User: What surface does this nanobody cover on its target, the bacterial UPF0235 protein Cflav_PD3385?

Target: MTTPGFLRILPDGLLLSIKLQPRASANQIGEPLGNELRIKVTAPPVDAAANEALLRLLADILKCPRGKVELVRGHTSRHKVIKLHGLEANAVLTRLISHD

Starting nanobody: EVQLLESGGGEVQPGGSLRLSCAASGFTDDFWLMSWYRQAPGKQREWVSTILGEYATNYAESVKGRFTISRDNAKNTLYLQMSSLRAEDTAVYYCAKAKGISYKSATSEEAYDYWGQGTLVTVKP

Folding the sequences together gives this model.
């Protein structure tokens, strides 16, 4: 299994590298560009609101508690690094395409 | 504009095999999120399989172990290898491509922005 460039494996989780696009028409995890996963949120481009919308979106999609999703870098940048505590790459990738 | 063209459908005996192809044009690179759907006569269109880049695949329970989704980036083509075919697999098969993963609807038809015209698979009695 190839690990995507937007994920880095840690002993206790993953680092997810993303580029955030606020004021989108819908919340969406888009296709990767380089080593970043593009993520759209409907929230306005106010740092706290956009960051919180991003972290909630990820928690919901990955079906994990909000507390396992931590913004590590890029609080005021569109380029962000997020720690996904206790998650493995295969689980994350599978949850992105899980059938309900 | 993205266009999707399915091919490879036809008639086959029970237990037989077919490989469907979905040629994609109008974009330059990645098959980020693509799926196969099918629609039997008089039924709603149903999800068959999904591929996420080079990273993950998923299948409906009814086809798991018999169908394999794959892709060839050099040819911009998505495949569905079907084996151990049964009468209930008779349907028009569609490929679909999404711009991204929508909230909680990653396998829902609403997640897909582009659809092919379909290719008919008939499994004979």
């Amino acid at each position: 299994m190839t690990t995507p460039g937007f994920l880095r494996i840690l002993p206790d989780g993953l680092l997810l590298s993303i580029k955030l696009q606020p004021r989108a028409s819908a919340n969406q995890i888009g296709e990767p560009l380089g080593n970043e996963l593009r993520i759209k949120v409907t929230a306005p481009p106010v740092d706290a609101a956009a960051n919180e919308a991003l972290l909630r979106l990820l928690a919901d999609i990955l079906k994990c508690p909000r507390g396992k999703v931590e913004l590590v870098r890029g609080h005021t940048s569109r380029h962000k690094v997020i720690k996904l505590h206790g998650l493995e790459a295969n689980a994350v990738l599978t949850r992105l395409i899980s059938h309900d | 504009e993205v266009q999707l063209l399915e091919s490879g459908g036809g008639e086959v005996q029970p237990g037989g095999s077919l490989r469907l192809s979905c040629a994609a044009s109008g974009f330059t690179d990645d098959f980020w999120l693509m799926s196969w759907y099918r629609q039997a006569p008089g039924k709603q269109r149903e999800w068959v399989s999904t591929i996420l880049g080079e990273y993950a695949t998923n299948y409906a329970e009814s086809v798991k172990g018999r169908f394999t989704i794959s892709r060839d980036n050099a040819k911009n083509t998505l495949y569905l290898q079907m084996s151990s075919l049964r009468a209930e697999d008779t349907a028009v098969y569609y490929c679909a491509k999404a711009k991204g993963i929508s909230y909680k609807s990653a396998t829902s038809e609403e997640a897909y922005d582009y659809w092919g015209q379909g290719t008919l698979v008939t499994v004979k009695p």

Expert: It covers helical Leu57, Asp60, Leu93, Leu96 and Ile97, a strand from Ile29 to Pro32, and nearby loops. All structures and outcomes here are computed predictions, untested by experiment.

User: Binder Leu33 grazes target Ile97, and binder Tyr55 rests on target Pro4 and Leu93. Is the predicted effect of Leu33 to Phe with Tyr55 to Val positive, negative or null?

Expert: Strongly negative. No reliable pose emerges. Phenylalanine may crowd the interface, or valine may lack tyrosine's reach.

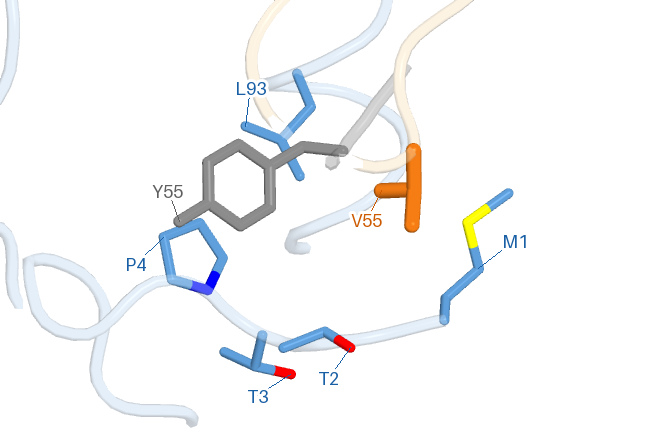
Tyr55 to Val on the earlier pose, old side chain gray and new orange, with target Pro4 and Leu93 in blue. Here and below, any dashes link polar atoms that lie close in one sampled model; the discussion ignores those that don't recur across predictions.

User: Binder Thr107 lies against target His99. Does Thr107 to Lys retain, exceed or fall short of the running best's predicted binding?

Expert: It falls far short, with no dependable placement. A long, charged side chain may fit poorly here.

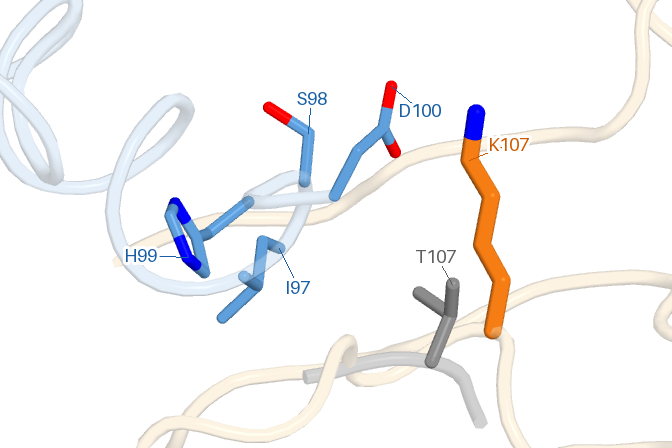
Thr107 to Lys, with target His99 and Asp100.

User: Binder Asn58 touches target Ile97. Is Asn58 to Lys likely to harm binding?

Expert: Yes, severe harm is predicted. The pose is uncertain, and the old contact does not explain why.

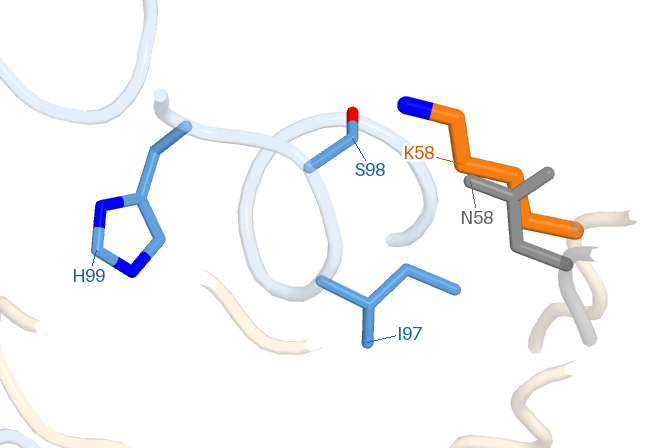
Asn58 to Lys, with target Ile97, Ser98 and His99.

User: Binder Ile101, in CDR3, pairs backbones with target Ile29 and touches Leu96. How does predicted affinity change with Ile101 to His?

Expert: It falls sharply, without a settled pose. A polar ring probably suits this hydrophobic spot poorly.

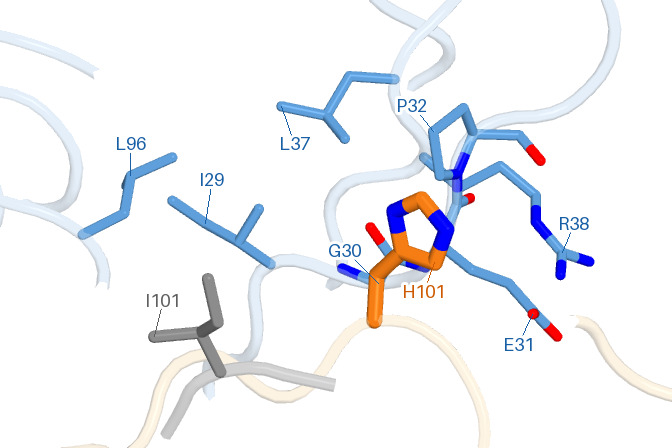
Ile101 to His on the earlier pose, with target Ile29 and Leu96.

User: What is the effect of swapping that same Ile101 to Leu, together with Lys104 to Tyr, where the lysine has no lasting target contact?

Expert: Strongly negative for predicted affinity. No convincing complex forms, and either leucine's different branching or the added ring could be responsible.

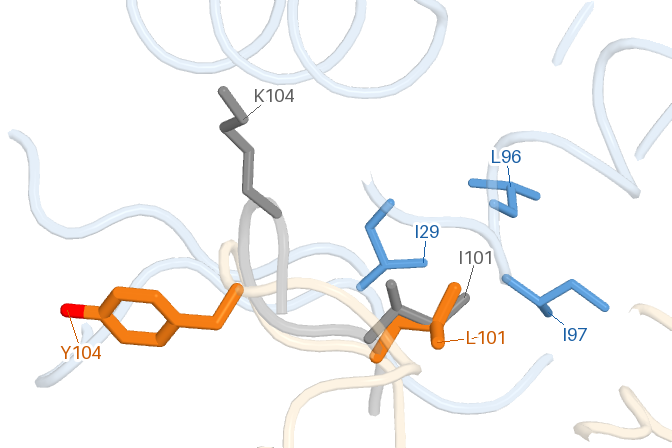
Ile101 to Leu and Lys104 to Tyr, with target Ile29, Leu96 and Ile97.

User: Binder Asp29 has no stable partner, while Asn58 touches target Ile97. How does Asp29 to Ser with Asn58 to Lys compare with the running best?

Expert: It exceeds it in predicted binding, and both swaps carry forward. Ser29 brushes target Glu31, and Lys58 rests on target Ser98. Since Lys58 alone fares badly, Ser29 makes the difference in this pairing, perhaps by easing repulsion near Glu31.

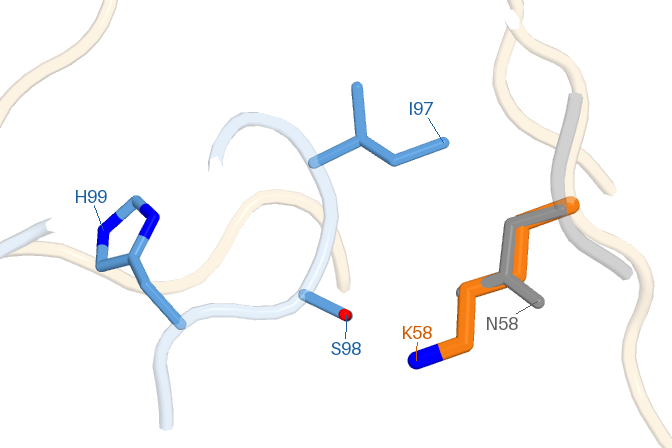
Asn58 to Lys, with target Ile97, Ser98 and His99.

User: Binder Leu52 sits against target Leu96 and Ile97. Binder Tyr103 contacts target Leu57 and Asp60, and its backbone hydrogen-bonds to His99. Is Leu52 to Thr with Tyr103 to Phe likely harmful?

Expert: Yes, predicted binding is far weaker, with no trustworthy pose. Reduced hydrophobic bulk at 52 or the missing hydroxyl at 103 could explain it.

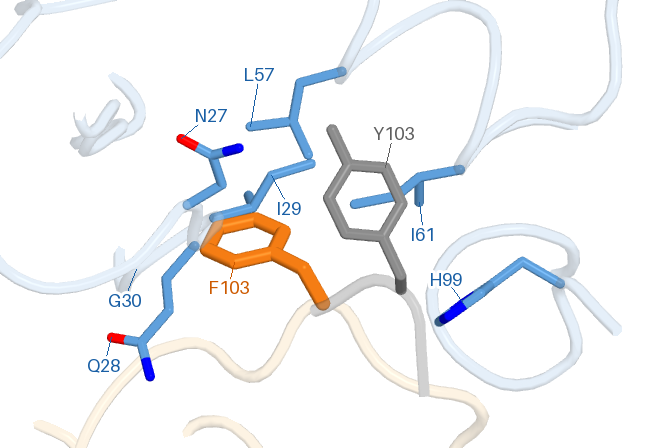
Tyr103 to Phe on the earlier pose, with target Leu57, Ile61 and His99.

User: What does Leu52 to Val alone do at that same hydrophobic patch?

Expert: Predicted affinity falls steeply, and the placement becomes unclear. Valine is probably too short to cover target Leu96 and Ile97.

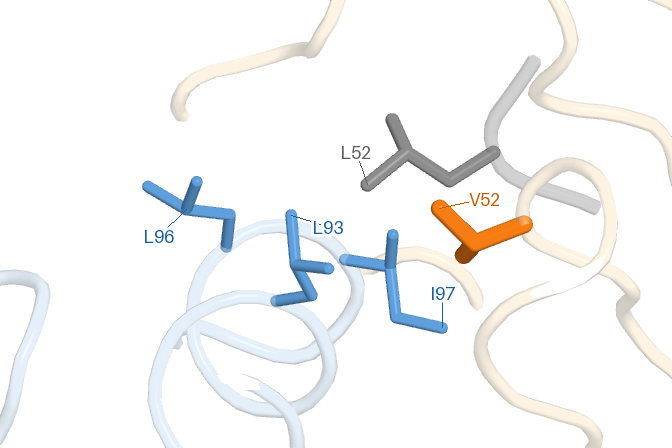
Leu52 to Val, with target Leu93, Leu96 and Ile97.

User: Binder Lys58 leans on target Ser98. Is Lys58 to Ile positive, negative or null?

Expert: Strongly negative for modelled binding, leaving no reliable pose. A stiff, nonpolar side chain may suit this polar helix end less than flexible lysine.

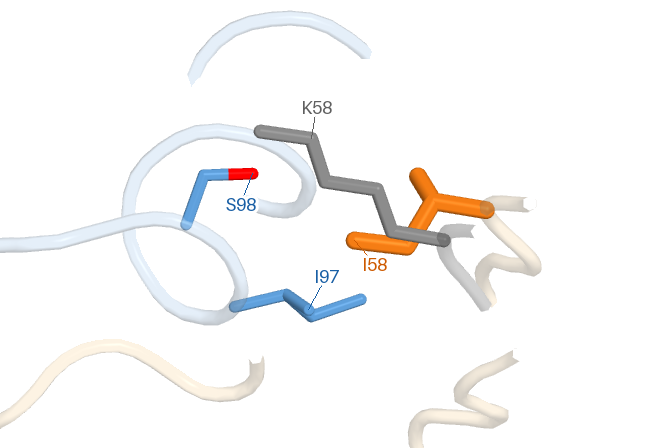
Lys58 to Ile, with target Ile97 and Ser98.

User: Binder Ile101 now nestles among target Ile29, Ile61 and Leu96, keeping its backbone bond. Does Ile101 to Pro retain predicted binding?

Expert: It falls far short. The pose is unresolved, plausibly because proline restricts the backbone and lacks the amide hydrogen used in strand pairing.

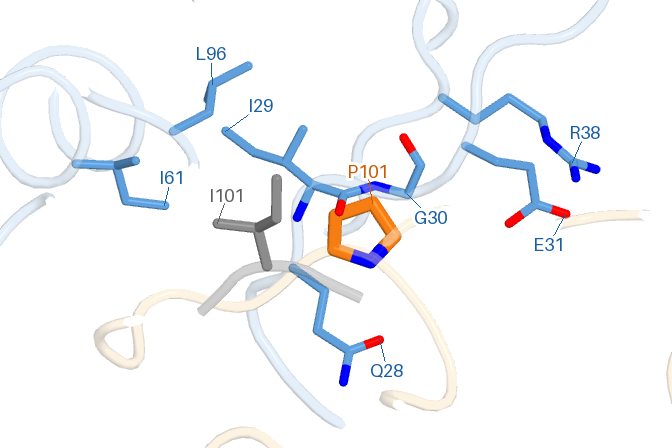
Ile101 to Pro on the earlier pose, with target Ile29, Ile61 and Leu96.

User: Binder Trp32, in CDR1, covers target Gly30, Glu31, Pro32 and Leu37 and hydrogen-bonds to the Ile29 backbone. Is Trp32 to Lys likely harmful?

Expert: Yes, a large loss is expected. No firm placement emerges, probably because lysine cannot replace a broad ring lying along the strand.

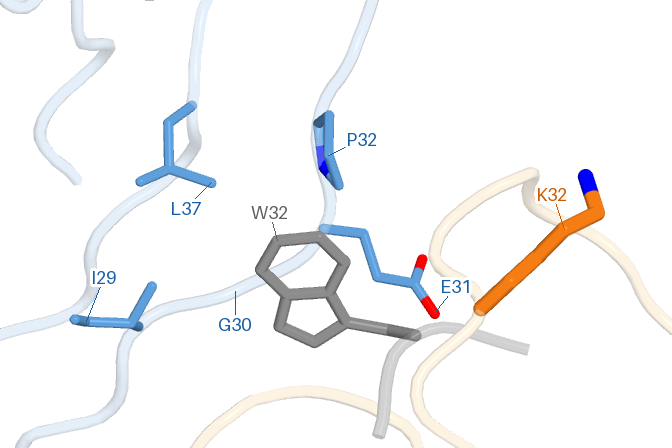
Trp32 to Lys, with target Ile29 through Pro32 and Leu37.

User: Binder Tyr103 lies against target Leu57 and Asp60, its backbone bonded to His99. Describe the change from Tyr103 to Arg.

Expert: Predicted affinity rises, making this design the running best. Arg103 still touches Leu57 and Asp60 and gains a salt bridge to Asp60. Its long stem likely preserves packing while its tip complements the acid.

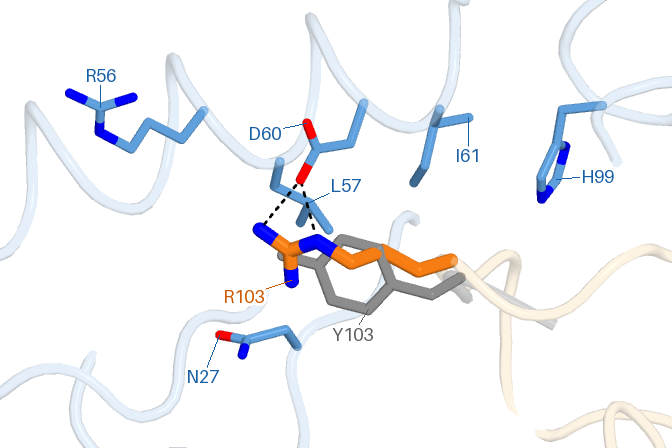
Tyr103 to Arg, with target Leu57 and Asp60.

User: Binder Ile101 touches target Ile29, Ile61 and Leu96, while binder Ser105 hydrogen-bonds to target Asp100 and the His99 backbone. What is the effect of Ile101 to Leu with Ser105 to Gly?

Expert: Strongly negative for computed affinity. Leu101 keeps the backbone pairing but loses Ile61, and Gly105 only skims its partners. Binder Ser102 and Lys104 also lose their backbone bonds to His99. Poorer packing and a looser loop may both contribute.

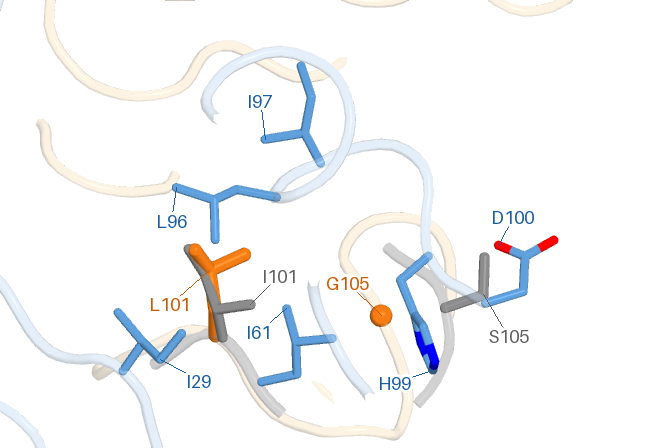
Ile101 to Leu and Ser105 to Gly, with target Ile61, His99 and Asp100.

User: With Ile101 in that same cluster and Arg103 bridging to target Asp60, does Ile101 to Leu plus Arg103 to Tyr match the running best?

Expert: Its predicted binding falls far short, without a dependable pose. Tyrosine cannot form the salt bridge, but the previous running best docks well with it. Only Leu101 separates this design from that one, suggesting that isoleucine's shape matters.

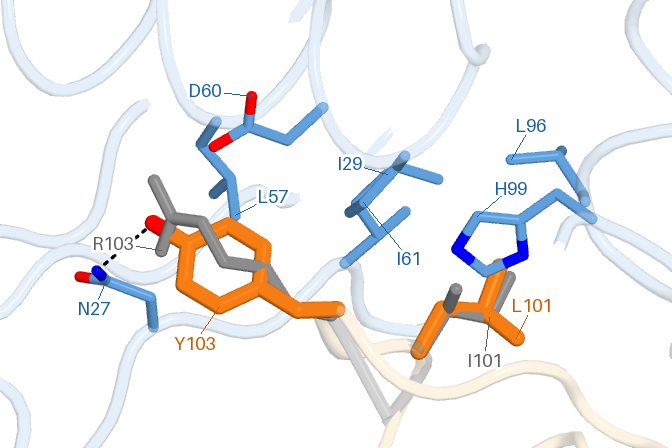
Ile101 to Leu and Arg103 to Tyr, with target Ile29, Asp60 and Ile61.

User: Binder Gly100 lightly touches target Gln28 and Ile29, and binder Thr107 now grazes target Asp100. Is Gly100 to Glu with Thr107 to Arg likely harmful?

Expert: Yes, the predicted harm is large, and no clear pose remains. Glutamate may crowd the strand, or arginine may fit poorly, as lysine seems to at 107.

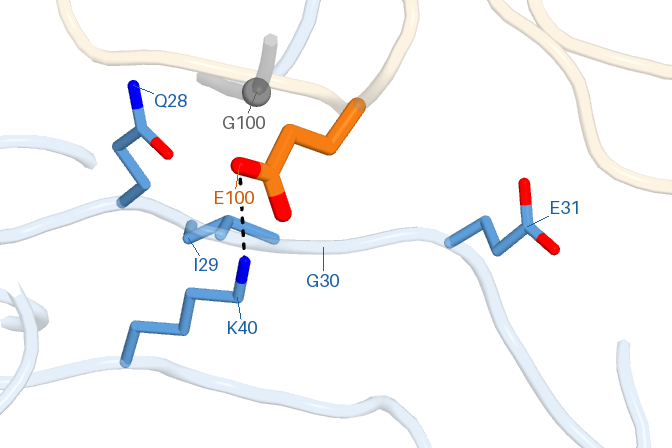
Gly100 to Glu, with target Gln28, Ile29 and Glu31.

User: Binder Leu52 still covers target Leu96 and Ile97. What follows from Leu52 to Ile?

Expert: Predicted affinity drops sharply, leaving the placement uncertain. Size is unchanged, so branching next to the backbone, shared with valine and threonine, is the likely problem.

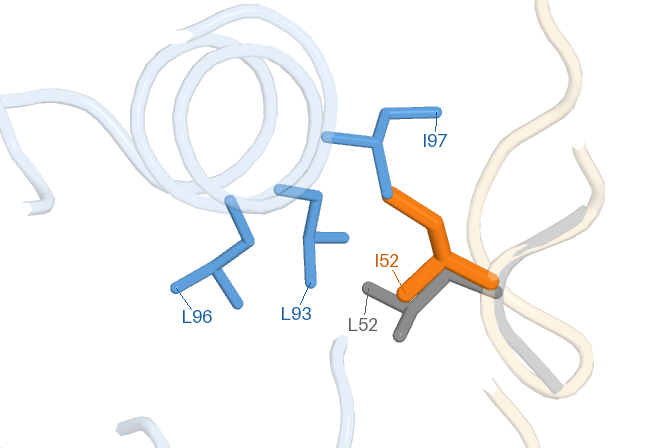
Leu52 to Ile on the earlier pose, with target Leu93, Leu96 and Ile97.

User: Binder Ser105 hydrogen-bonds to target His99 and Asp100. Is Ser105 to Leu positive, negative or null?

Expert: Negative for predicted affinity. Leucine still rests on Asp100, but both hydrogen bonds disappear with the hydroxyl, which probably explains the loss.

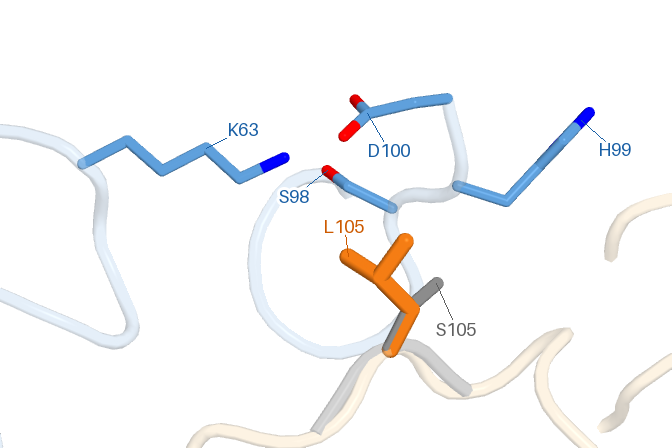
Ser105 to Leu, with target His99 and Asp100.

User: Binder Ser29 brushes target Glu31, and binder Thr57 grazes target Ile97. Does Ser29 to Lys with Thr57 to Ile retain, exceed or fall short of the running best's binding?

Expert: It is predicted to roughly retain it, and neither swap carries forward. Lys29 has no lasting contact and Ile57 only skims Ile97, suggesting that both are peripheral.

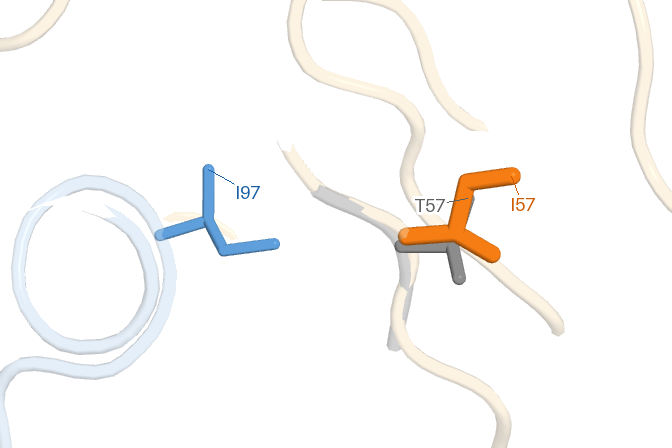
Thr57 to Ile, with target Ile97.

User: Which design is best overall?

Expert: The one combining Asp29 to Ser, Asn58 to Lys and Tyr103 to Arg, predicted to bind far better than the start: EVQLLESGGGEVQPGGSLRLSCAASGFTSDFWLMSWYRQAPGKQREWVSTILGEYATKYAESVKGRFTISRDNAKNTLYLQMSSLRAEDTAVYYCAKAKGISRKSATSEEAYDYWGQGTLVTVKP

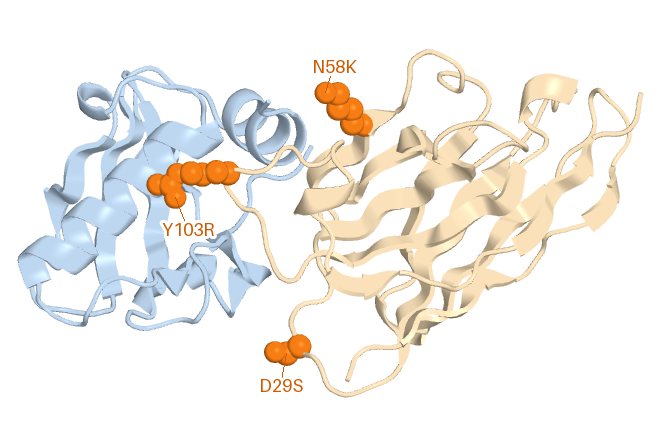
The whole complex, target pale blue and binder pale orange, with the changed side chains Ser29, Lys58 and Arg103 as orange spheres.

User: What does this target want from a binder?

Expert: The predictions favor precisely shaped hydrophobic side chains: binder Leu52 on target Leu96 and Ile97, binder Ile101 among target Ile29, Ile61 and Leu96, and binder Trp32 along the strand. Binder Tyr55 covers target Pro4, Phe6 and Leu93, though no design isolates its contribution.

Around that core, they favor Arg103 pairing with target Asp60, a small hydroxyl at 105 for target His99 and Asp100, and Lys58 provided binder Asp29 is replaced. They disfavor branching next to the backbone at 52, histidine, proline or even leucine at 101, isoleucine at 58, lysine at 32, and long positive side chains at 107.